# Designing a minibinder against TusA

TusA is a small sulfur carrier protein, in this case from Gilliamella. Its binding site here comprised one helix and the loop leading into it.

Target sequence: MKADKELNTTGLRCPEPIMMVRKTMRELAVGQVLLVIADDLATTRDIPSFCRHMDHELLSSQIECPPFYYWIKKMH

Starting 70-residue minibinder: GHPMPFDLKDPRQRERFFRYMVRELRKAIRRHGEAARRWLRTFLRLKRKYPDDPLLLEDFYDFYVRMFLQ

In silico complex, binder last:
Amino acid sequence: MKADKELNTTGLRCPEPIMMVRKTMRELAVGQVLLVIADDLATTRDIPSFCRHMDHELLSSQIECPPFYYWIKKMH
Amino acid sequence: GHPMPFDLKDPRQRERFFRYMVRELRKAIRRHGEAARRWLRTFLRLKRKYPDDPLLLEDFYDFYVRMFLQ
């Protein structure tokens, strides 16, 4: 899946990965897709929760084993 | 709730927030042990790396409240 921006948070632990996701999403234009790469298990809960809370679309995720991958579309 | 008590766009209030947050994180360490110590290290690193980003500091506070005050 293609992304307009990539954010690598491997080596970082809660709350830092989700904070960087929030920061980066503020910088995107509506319709752009962010690829997040992570290895903190907390992101498997935090990123879906962020997308629901902020009403952004989690297009796809790969979380079977680290590193985890998340494609997030900026919806508004 | 626990609304942000400082206007972080104001440099003086941002300085007061830094001192306030360190004090609160030290209290969290006393109550919750080593789990909270990582949060203090993260806060200090973010302060050094992003000193002019008040929204990032507001995000940190929001997560701190959710983790330790709810």

The target's loop ran through Leu12, Arg13, Cys14 and Pro15. Its helix offered hydrophobic Ile18, Met19 and Met20, acidic Glu16, and basic Arg22, Lys23 and Arg26. The binder faced these with its second and third helices and their connecting loop.

A script chose the substitutions, making each candidate from the best binder so far, the current lead. All structures and binding outcomes here were predictions, with no laboratory measurements behind them.

1. Asparagine in place of Asp53, methionine in place of Leu55 and glutamine in place of Phe63 drew a computed verdict of strongly detrimental. Asp53 had formed a salt bridge with target Lys23, Leu55 had rested against Arg26, and Phe63 had covered Pro15, Ile18, Met19 and Arg22. No reliable pose emerged, perhaps because a charge pair and a hydrophobic ring disappeared together.

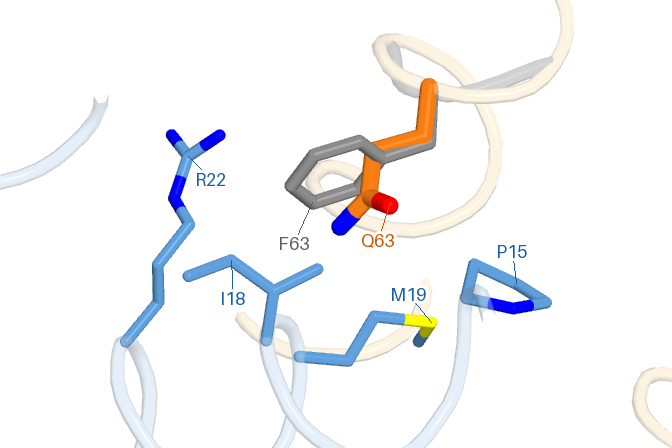
Glutamine in place of Phe63, overlaid near target Pro15, Ile18, Met19 and Arg22, with old side chains gray, new ones orange and target residues blue. Here and below, any dashes link polar atoms that lie close in one sampled model; only those that persist from model to model count as bonds in the text.

2. The candidate with tyrosine in place of Trp39, phenylalanine in place of Tyr50 and alanine in place of Met67 was expected to bind more tightly, and became the current lead. Position 39 still met target Pro15, position 50 still met Met20 and Lys23, and position 67 remained without a steady partner. Binder Thr42 gained Pro15 and Arg66 no longer sat near the like-charged target Arg22, although Arg38 lost its hydrogen bond to the Cys14 backbone. Better packing and less repulsion may have helped, but no substitution could be credited alone.

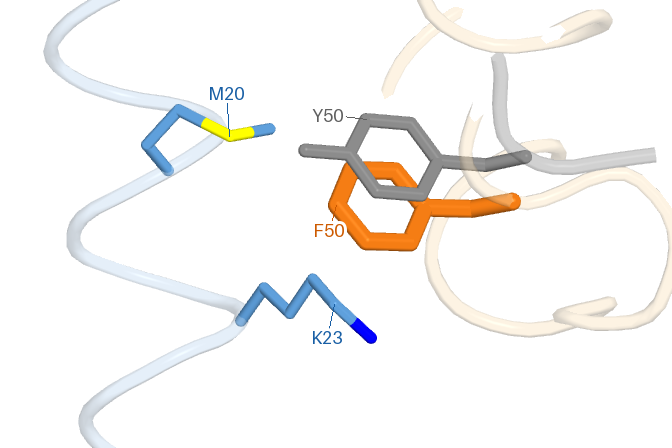
Phenylalanine in place of Tyr50, beside target Met20 and Lys23.

3. With tyrosine in place of Arg38, methionine in place of Phe50 and glutamate in place of Asp59, predicted binding was far worse. Arg38 had only grazed the target, but Phe50 had lain against Met20 and Lys23, and Asp59 had bridged Arg22 and Arg26. The binder could not be placed confidently, despite keeping a negative charge at 59.

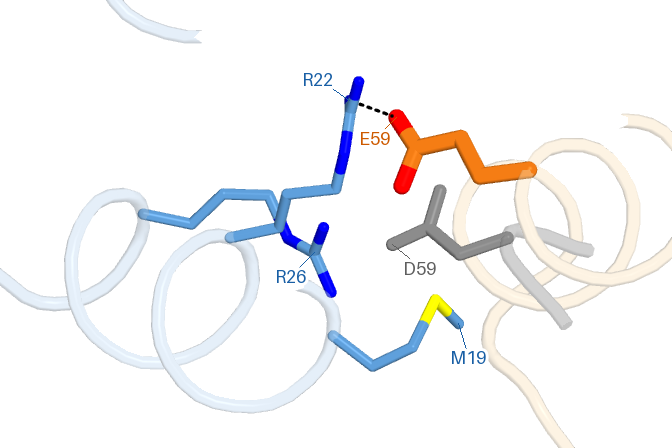
Glutamate in place of Asp59, beside target Met19, Arg22 and Arg26.

4. The thing to know about isoleucine in place of Leu46 and arginine in place of Asp53 was that they greatly weakened the modelled interaction. Leu46 had touched target Met19, and Asp53 had paired with Lys23. No dependable pose remained. Arginine could have repelled that lysine, while isoleucine, branched near the backbone, may have fitted the helix poorly.

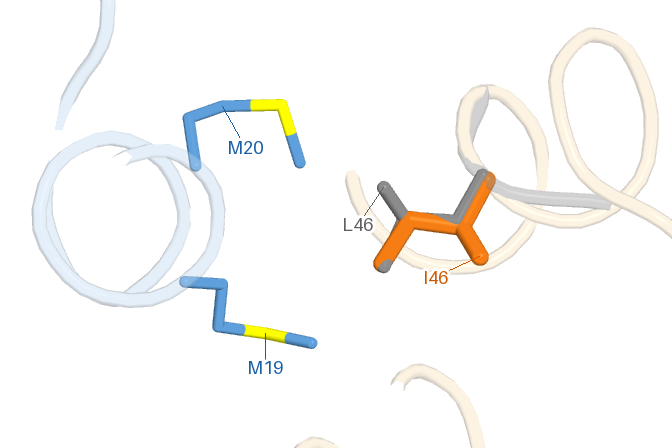
Isoleucine in place of Leu46, overlaid near target Met19 and Met20.

5. For methionine in place of Phe50 and serine in place of Asp59, the computed verdict was severely detrimental, with no clear docking. Neutral serine could not reproduce the salt bridges to target Arg22 and Arg26, and flexible methionine may have covered Met20 less well than a ring.

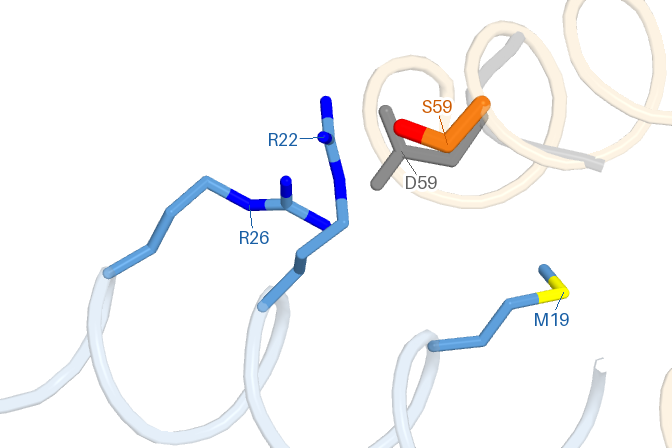
Serine in place of Asp59, overlaid near target Met19, Arg22 and Arg26.

6. A candidate with tryptophan in place of Tyr39, glutamine in place of Asp53 and phenylalanine in place of Asp59 was expected to bind much less tightly. Its placement was uncertain. Tryptophan had already sat against target Pro15 in the starting design, so suspicion fell on losing both acidic partners of Arg22, Lys23 and Arg26.

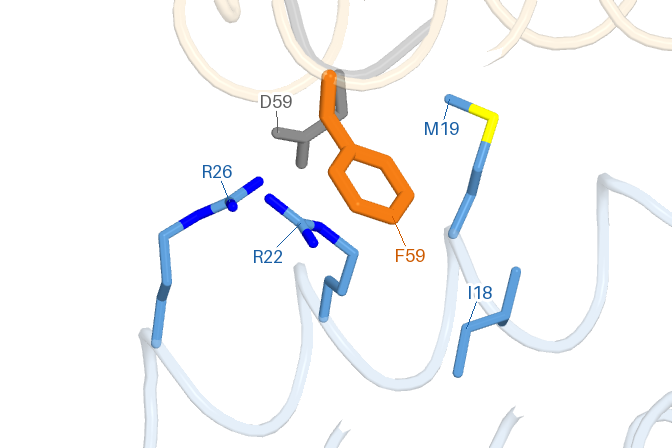
Phenylalanine in place of Asp59, overlaid near target Ile18, Met19, Arg22 and Arg26.

7. With proline in place of Asp59, alanine in place of Phe60 and tyrosine in place of Phe63, modelled binding was far worse and the pose unresolved. The original trio had engaged target residues including Met19, Arg22 and Arg26. Besides removing a charge and a ring, the substitutions may have distorted the third helix, as proline often does.

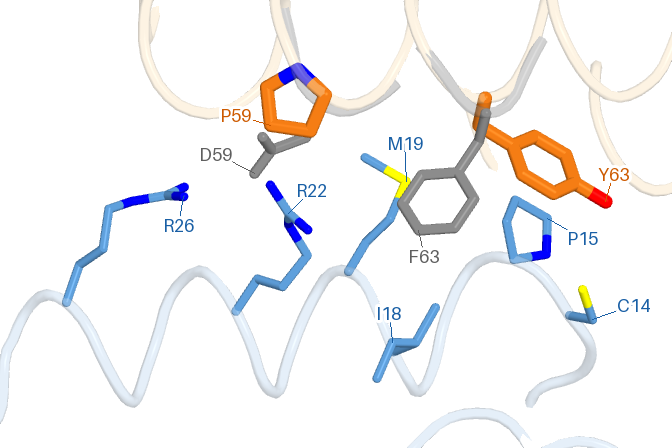
Proline and tyrosine in place of Asp59 and Phe63, overlaid near target Cys14, Pro15, Ile18, Met19, Arg22 and Arg26.

8. Together, valine in place of Arg38, methionine in place of Leu46 and phenylalanine in place of Asp59 sharply weakened the predicted interaction. No trustworthy complex emerged. Losing the salt bridges to target Arg22 and Arg26 was again a plausible cause, though altered packing at Met19 could have contributed.

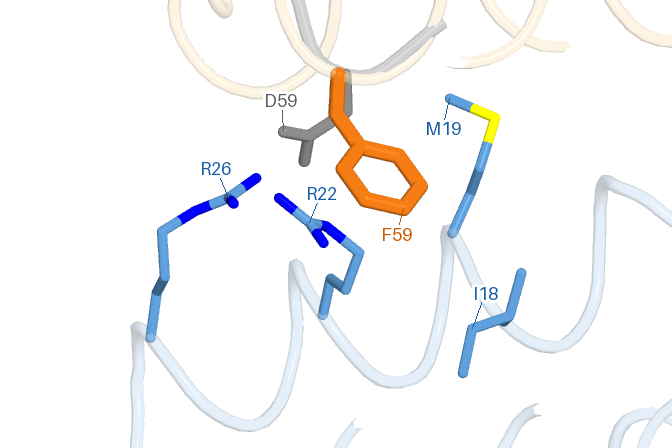
Phenylalanine in place of Asp59, overlaid near target Ile18, Met19, Arg22 and Arg26.

9. Glutamate in place of Arg48, tyrosine in place of Phe50 and serine in place of Phe63 were computed to be detrimental. Position 48 had no steady contact either way, position 50 kept its partners, and Arg38 regained its bond to target Cys14. Serine merely brushed Pro15 where Phe63 had also reached Ile18, Met19 and Arg22, suggesting that lost hydrophobic cover was the main cost.

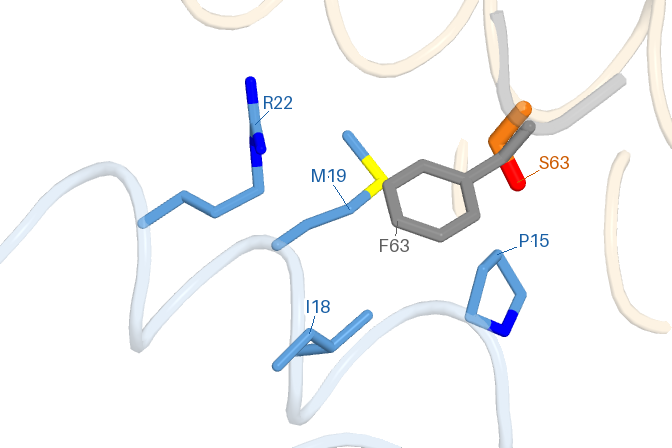
Serine in place of Phe63, beside target Pro15, Ile18, Met19 and Arg22.

10. The candidate with leucine in place of Tyr39 and threonine in place of Asp53 was expected to hold the target far less tightly. It gave up the ring against target Pro15 and the charge opposite Lys23. Aromatic faces suit proline, so either loss might have explained its uncertain pose.

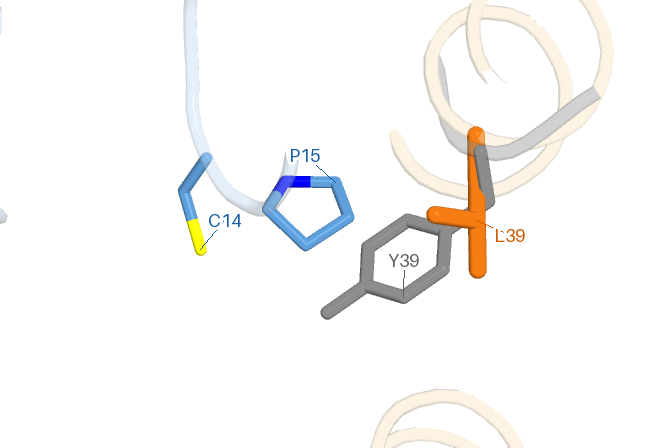
Leucine in place of Tyr39, overlaid near target Cys14 and Pro15.

11. With asparagine in place of Leu46, phenylalanine in place of Leu55 and tyrosine in place of Phe60, predicted binding was much worse, without a convincing pose. Leu46 and Phe60 had both touched target Met19, which probably favored nonpolar neighbors. A ring at 55 may also have crowded target Arg26.

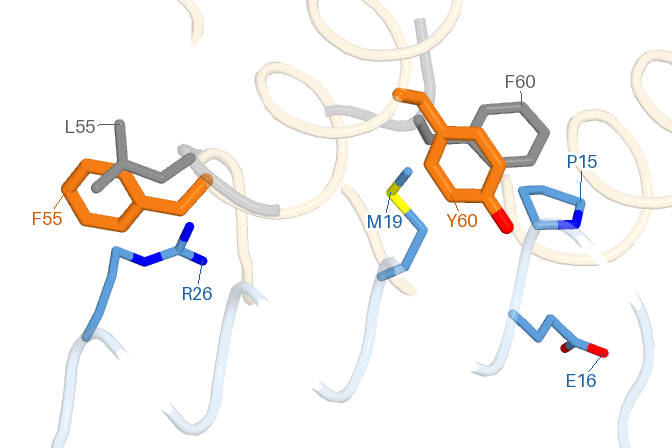
Tyrosine and phenylalanine in place of Phe60 and Leu55, beside target Pro15, Glu16, Met19 and Arg26.

12. The main point about glutamate in place of Phe60 and tyrosine in place of Phe63 was that they greatly weakened the computed interaction. The binder shifted: position 60 traded target Met19 for a salt bridge with Arg22, and Tyr63 met the target's own Arg22, Phe50, His53 and Met54. Binder Tyr39, Thr42 and Phe50 lost their packing against Pro15, Glu16 and Met20 respectively. The new contacts apparently could not compensate.

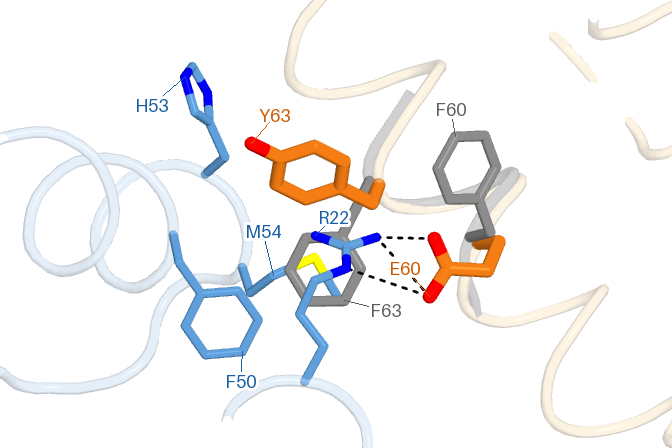
Tyrosine and glutamate in place of Phe63 and Phe60, overlaid near target Arg22, Phe50, His53 and Met54.

13. Tyrosine in place of Phe50 and lysine in place of Asp53 received a predicted verdict of strongly detrimental, with no reliable placement. Tyrosine had previously packed against target Met20 and Lys23, so the likelier problem was a positive charge where Lys23 had had an acidic partner.

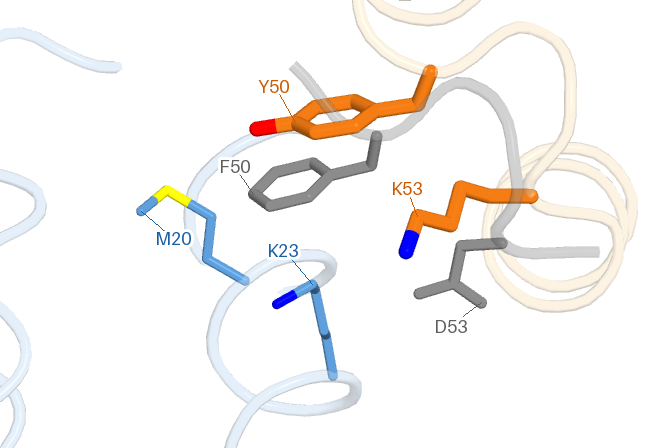
Tyrosine and lysine in place of Phe50 and Asp53, beside target Met20 and Lys23.

14. A candidate with histidine in place of Tyr39, methionine in place of Arg45 and tyrosine in place of Phe60 was expected to bind far less tightly. The new residues still touched target Pro15, Glu16 and Met19 respectively. However, the Glu16 salt bridge vanished and binder Phe50 and Leu56 lost Met20, either of which could have mattered.

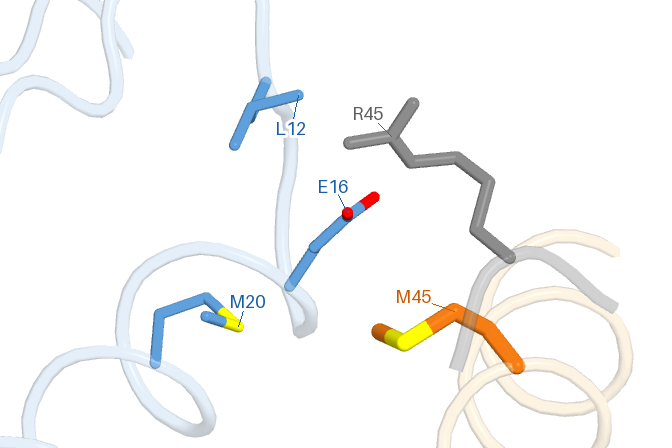
Methionine in place of Arg45, beside target Leu12, Glu16 and Met20.

15. With serine in place of Tyr39, methionine in place of Phe50 and alanine in place of Leu55, computed binding was far worse and the docking unclear. Smaller side chains presumably offered too little surface to target Pro15, Met20, Lys23 and Arg26, which the originals had touched.

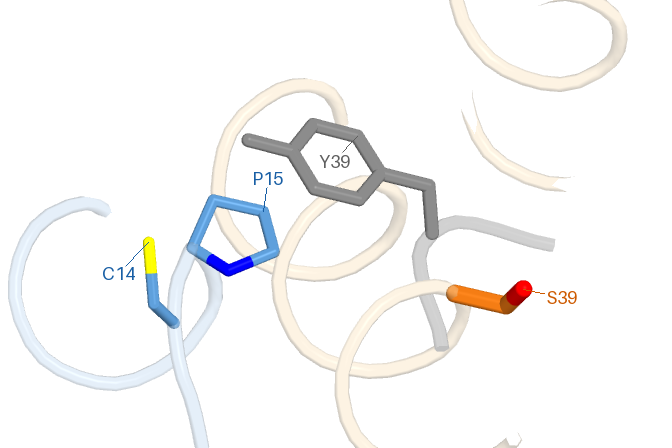
Serine in place of Tyr39, overlaid near target Cys14 and Pro15.

16. The effect of glutamine in place of Phe50 and arginine in place of Phe60 was a much weaker predicted interaction, with no settled pose. Polar groups replaced the rings against target Met20 and Met19, probably a poor match, and Arg60 added positive charge near an already basic patch.

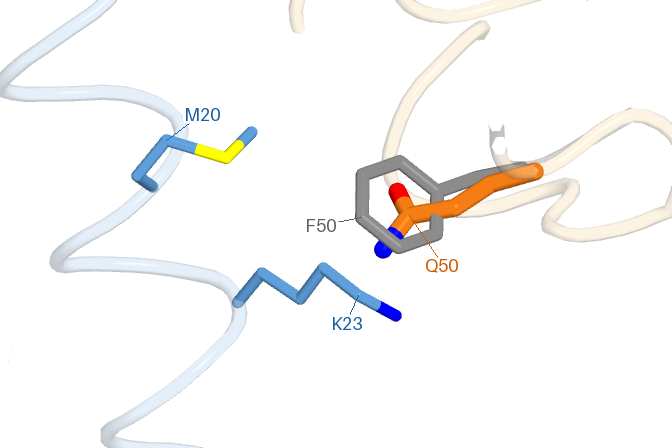
Glutamine in place of Phe50, overlaid near target Met20 and Lys23.

17. For arginine in place of Ala35 and phenylalanine in place of Leu46, the computed verdict was beneficial, making this the current lead. Phe46 spanned target Glu16, Met19 and Met20, where leucine had reached only Met19. Binder Arg38 and Thr42 gained hydrogen bonds to the Cys14 backbone and Glu16, while Leu56 lost both methionines and Asp59 its packing against Arg22. The broader ring seemed the likelier contributor, since Arg35 had no steady contact, but neither was tested alone.

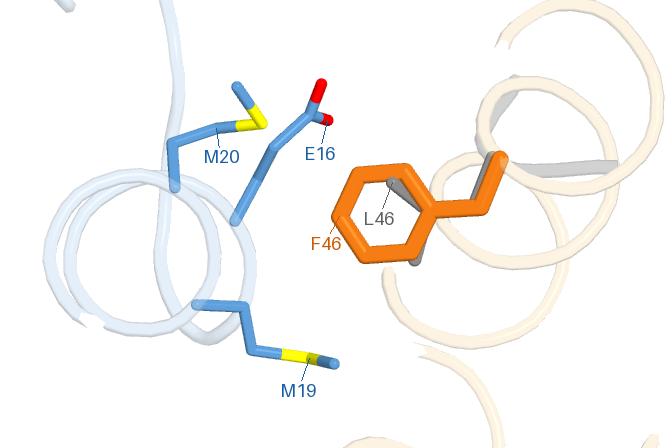
Phenylalanine in place of Leu46, beside target Glu16, Met19 and Met20.

18. The candidate with glycine in place of Ala36, serine in place of Arg38 and asparagine in place of Asp62 was expected to bind more tightly, and became the current lead. Ser38 kept the hydrogen bond to the target's Cys14 backbone, positions 36 and 62 made no lasting contact, and Thr42 lost its hydrogen bond to Glu16. These contacts did not explain the gain.

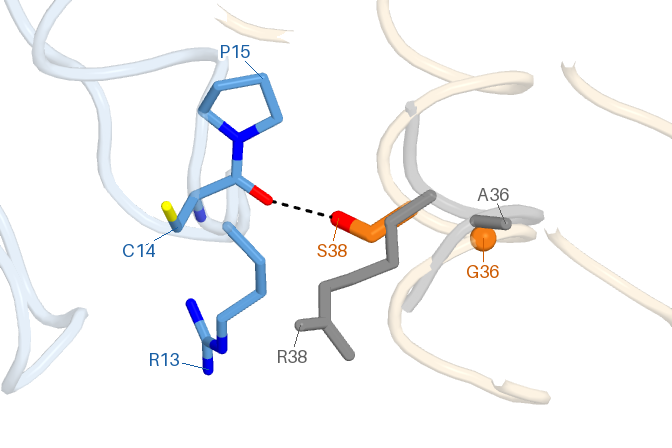
Serine and glycine in place of Arg38 and Ala36, with target Arg13, Cys14 and Pro15.

19. With histidine in place of Thr42 and tyrosine in place of Phe63, predicted binding was far worse and the pose unreliable. Histidine may have been too bulky for threonine's spot against target Pro15 and Glu16, and tyrosine's hydroxyl may have sat poorly near Ile18 and Met19.

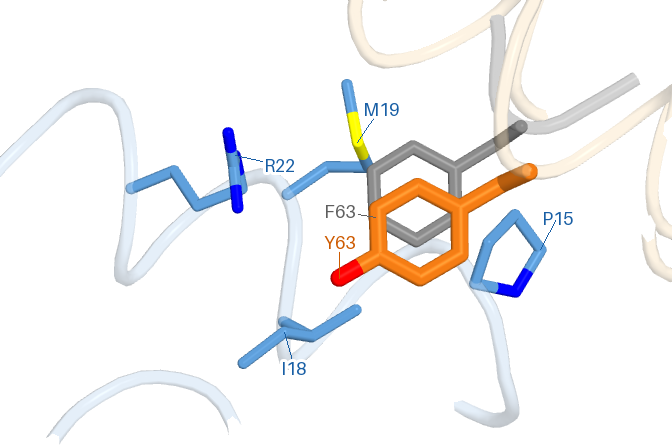
Tyrosine in place of Phe63, beside target Pro15, Ile18, Met19 and Arg22.

The best design was candidate 18, which also carried the substitutions of candidates 2 and 17. It was predicted to be far better than the start, with a confidently modelled interface.

Final sequence: GHPMPFDLKDPRQRERFFRYMVRELRKAIRRHGERGRSYLRTFLRFKRKFPDDPLLLEDFYNFYVRAFLQ

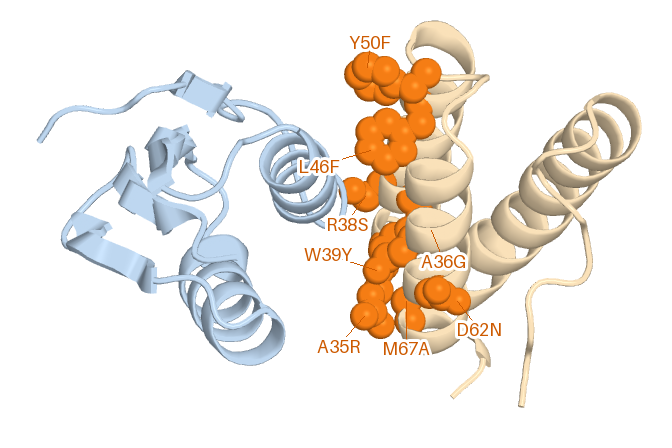
The final complex, with the target pale blue, the binder pale orange and side chains differing from the start as orange spheres.

The predictions favored a hydrophobic center with complementary charges around it. Binder Phe46, Phe50, Phe60 and Phe63 covered target Ile18, Met19 and Met20. Around them, binder Arg45 paired with Glu16, Asp53 with Lys23, and Asp59 with Arg22 and Arg26, while Leu55 and Leu56 lay against Arg26 and Lys23. At the target's loop, the favored binder set aromatic Tyr39 and compact Thr42 against Pro15, with Ser38 bonding to the Cys14 backbone.

Because substitutions always came in groups, rules for single positions remained inferences. Still, the predictions argued against neutralizing or reversing those charges, putting proline in the third helix, or giving up the ring at 39. Above all, they favored keeping aspartate at 53 and 59, and keeping small or polar side chains, even tyrosine, out of positions 60 and 63.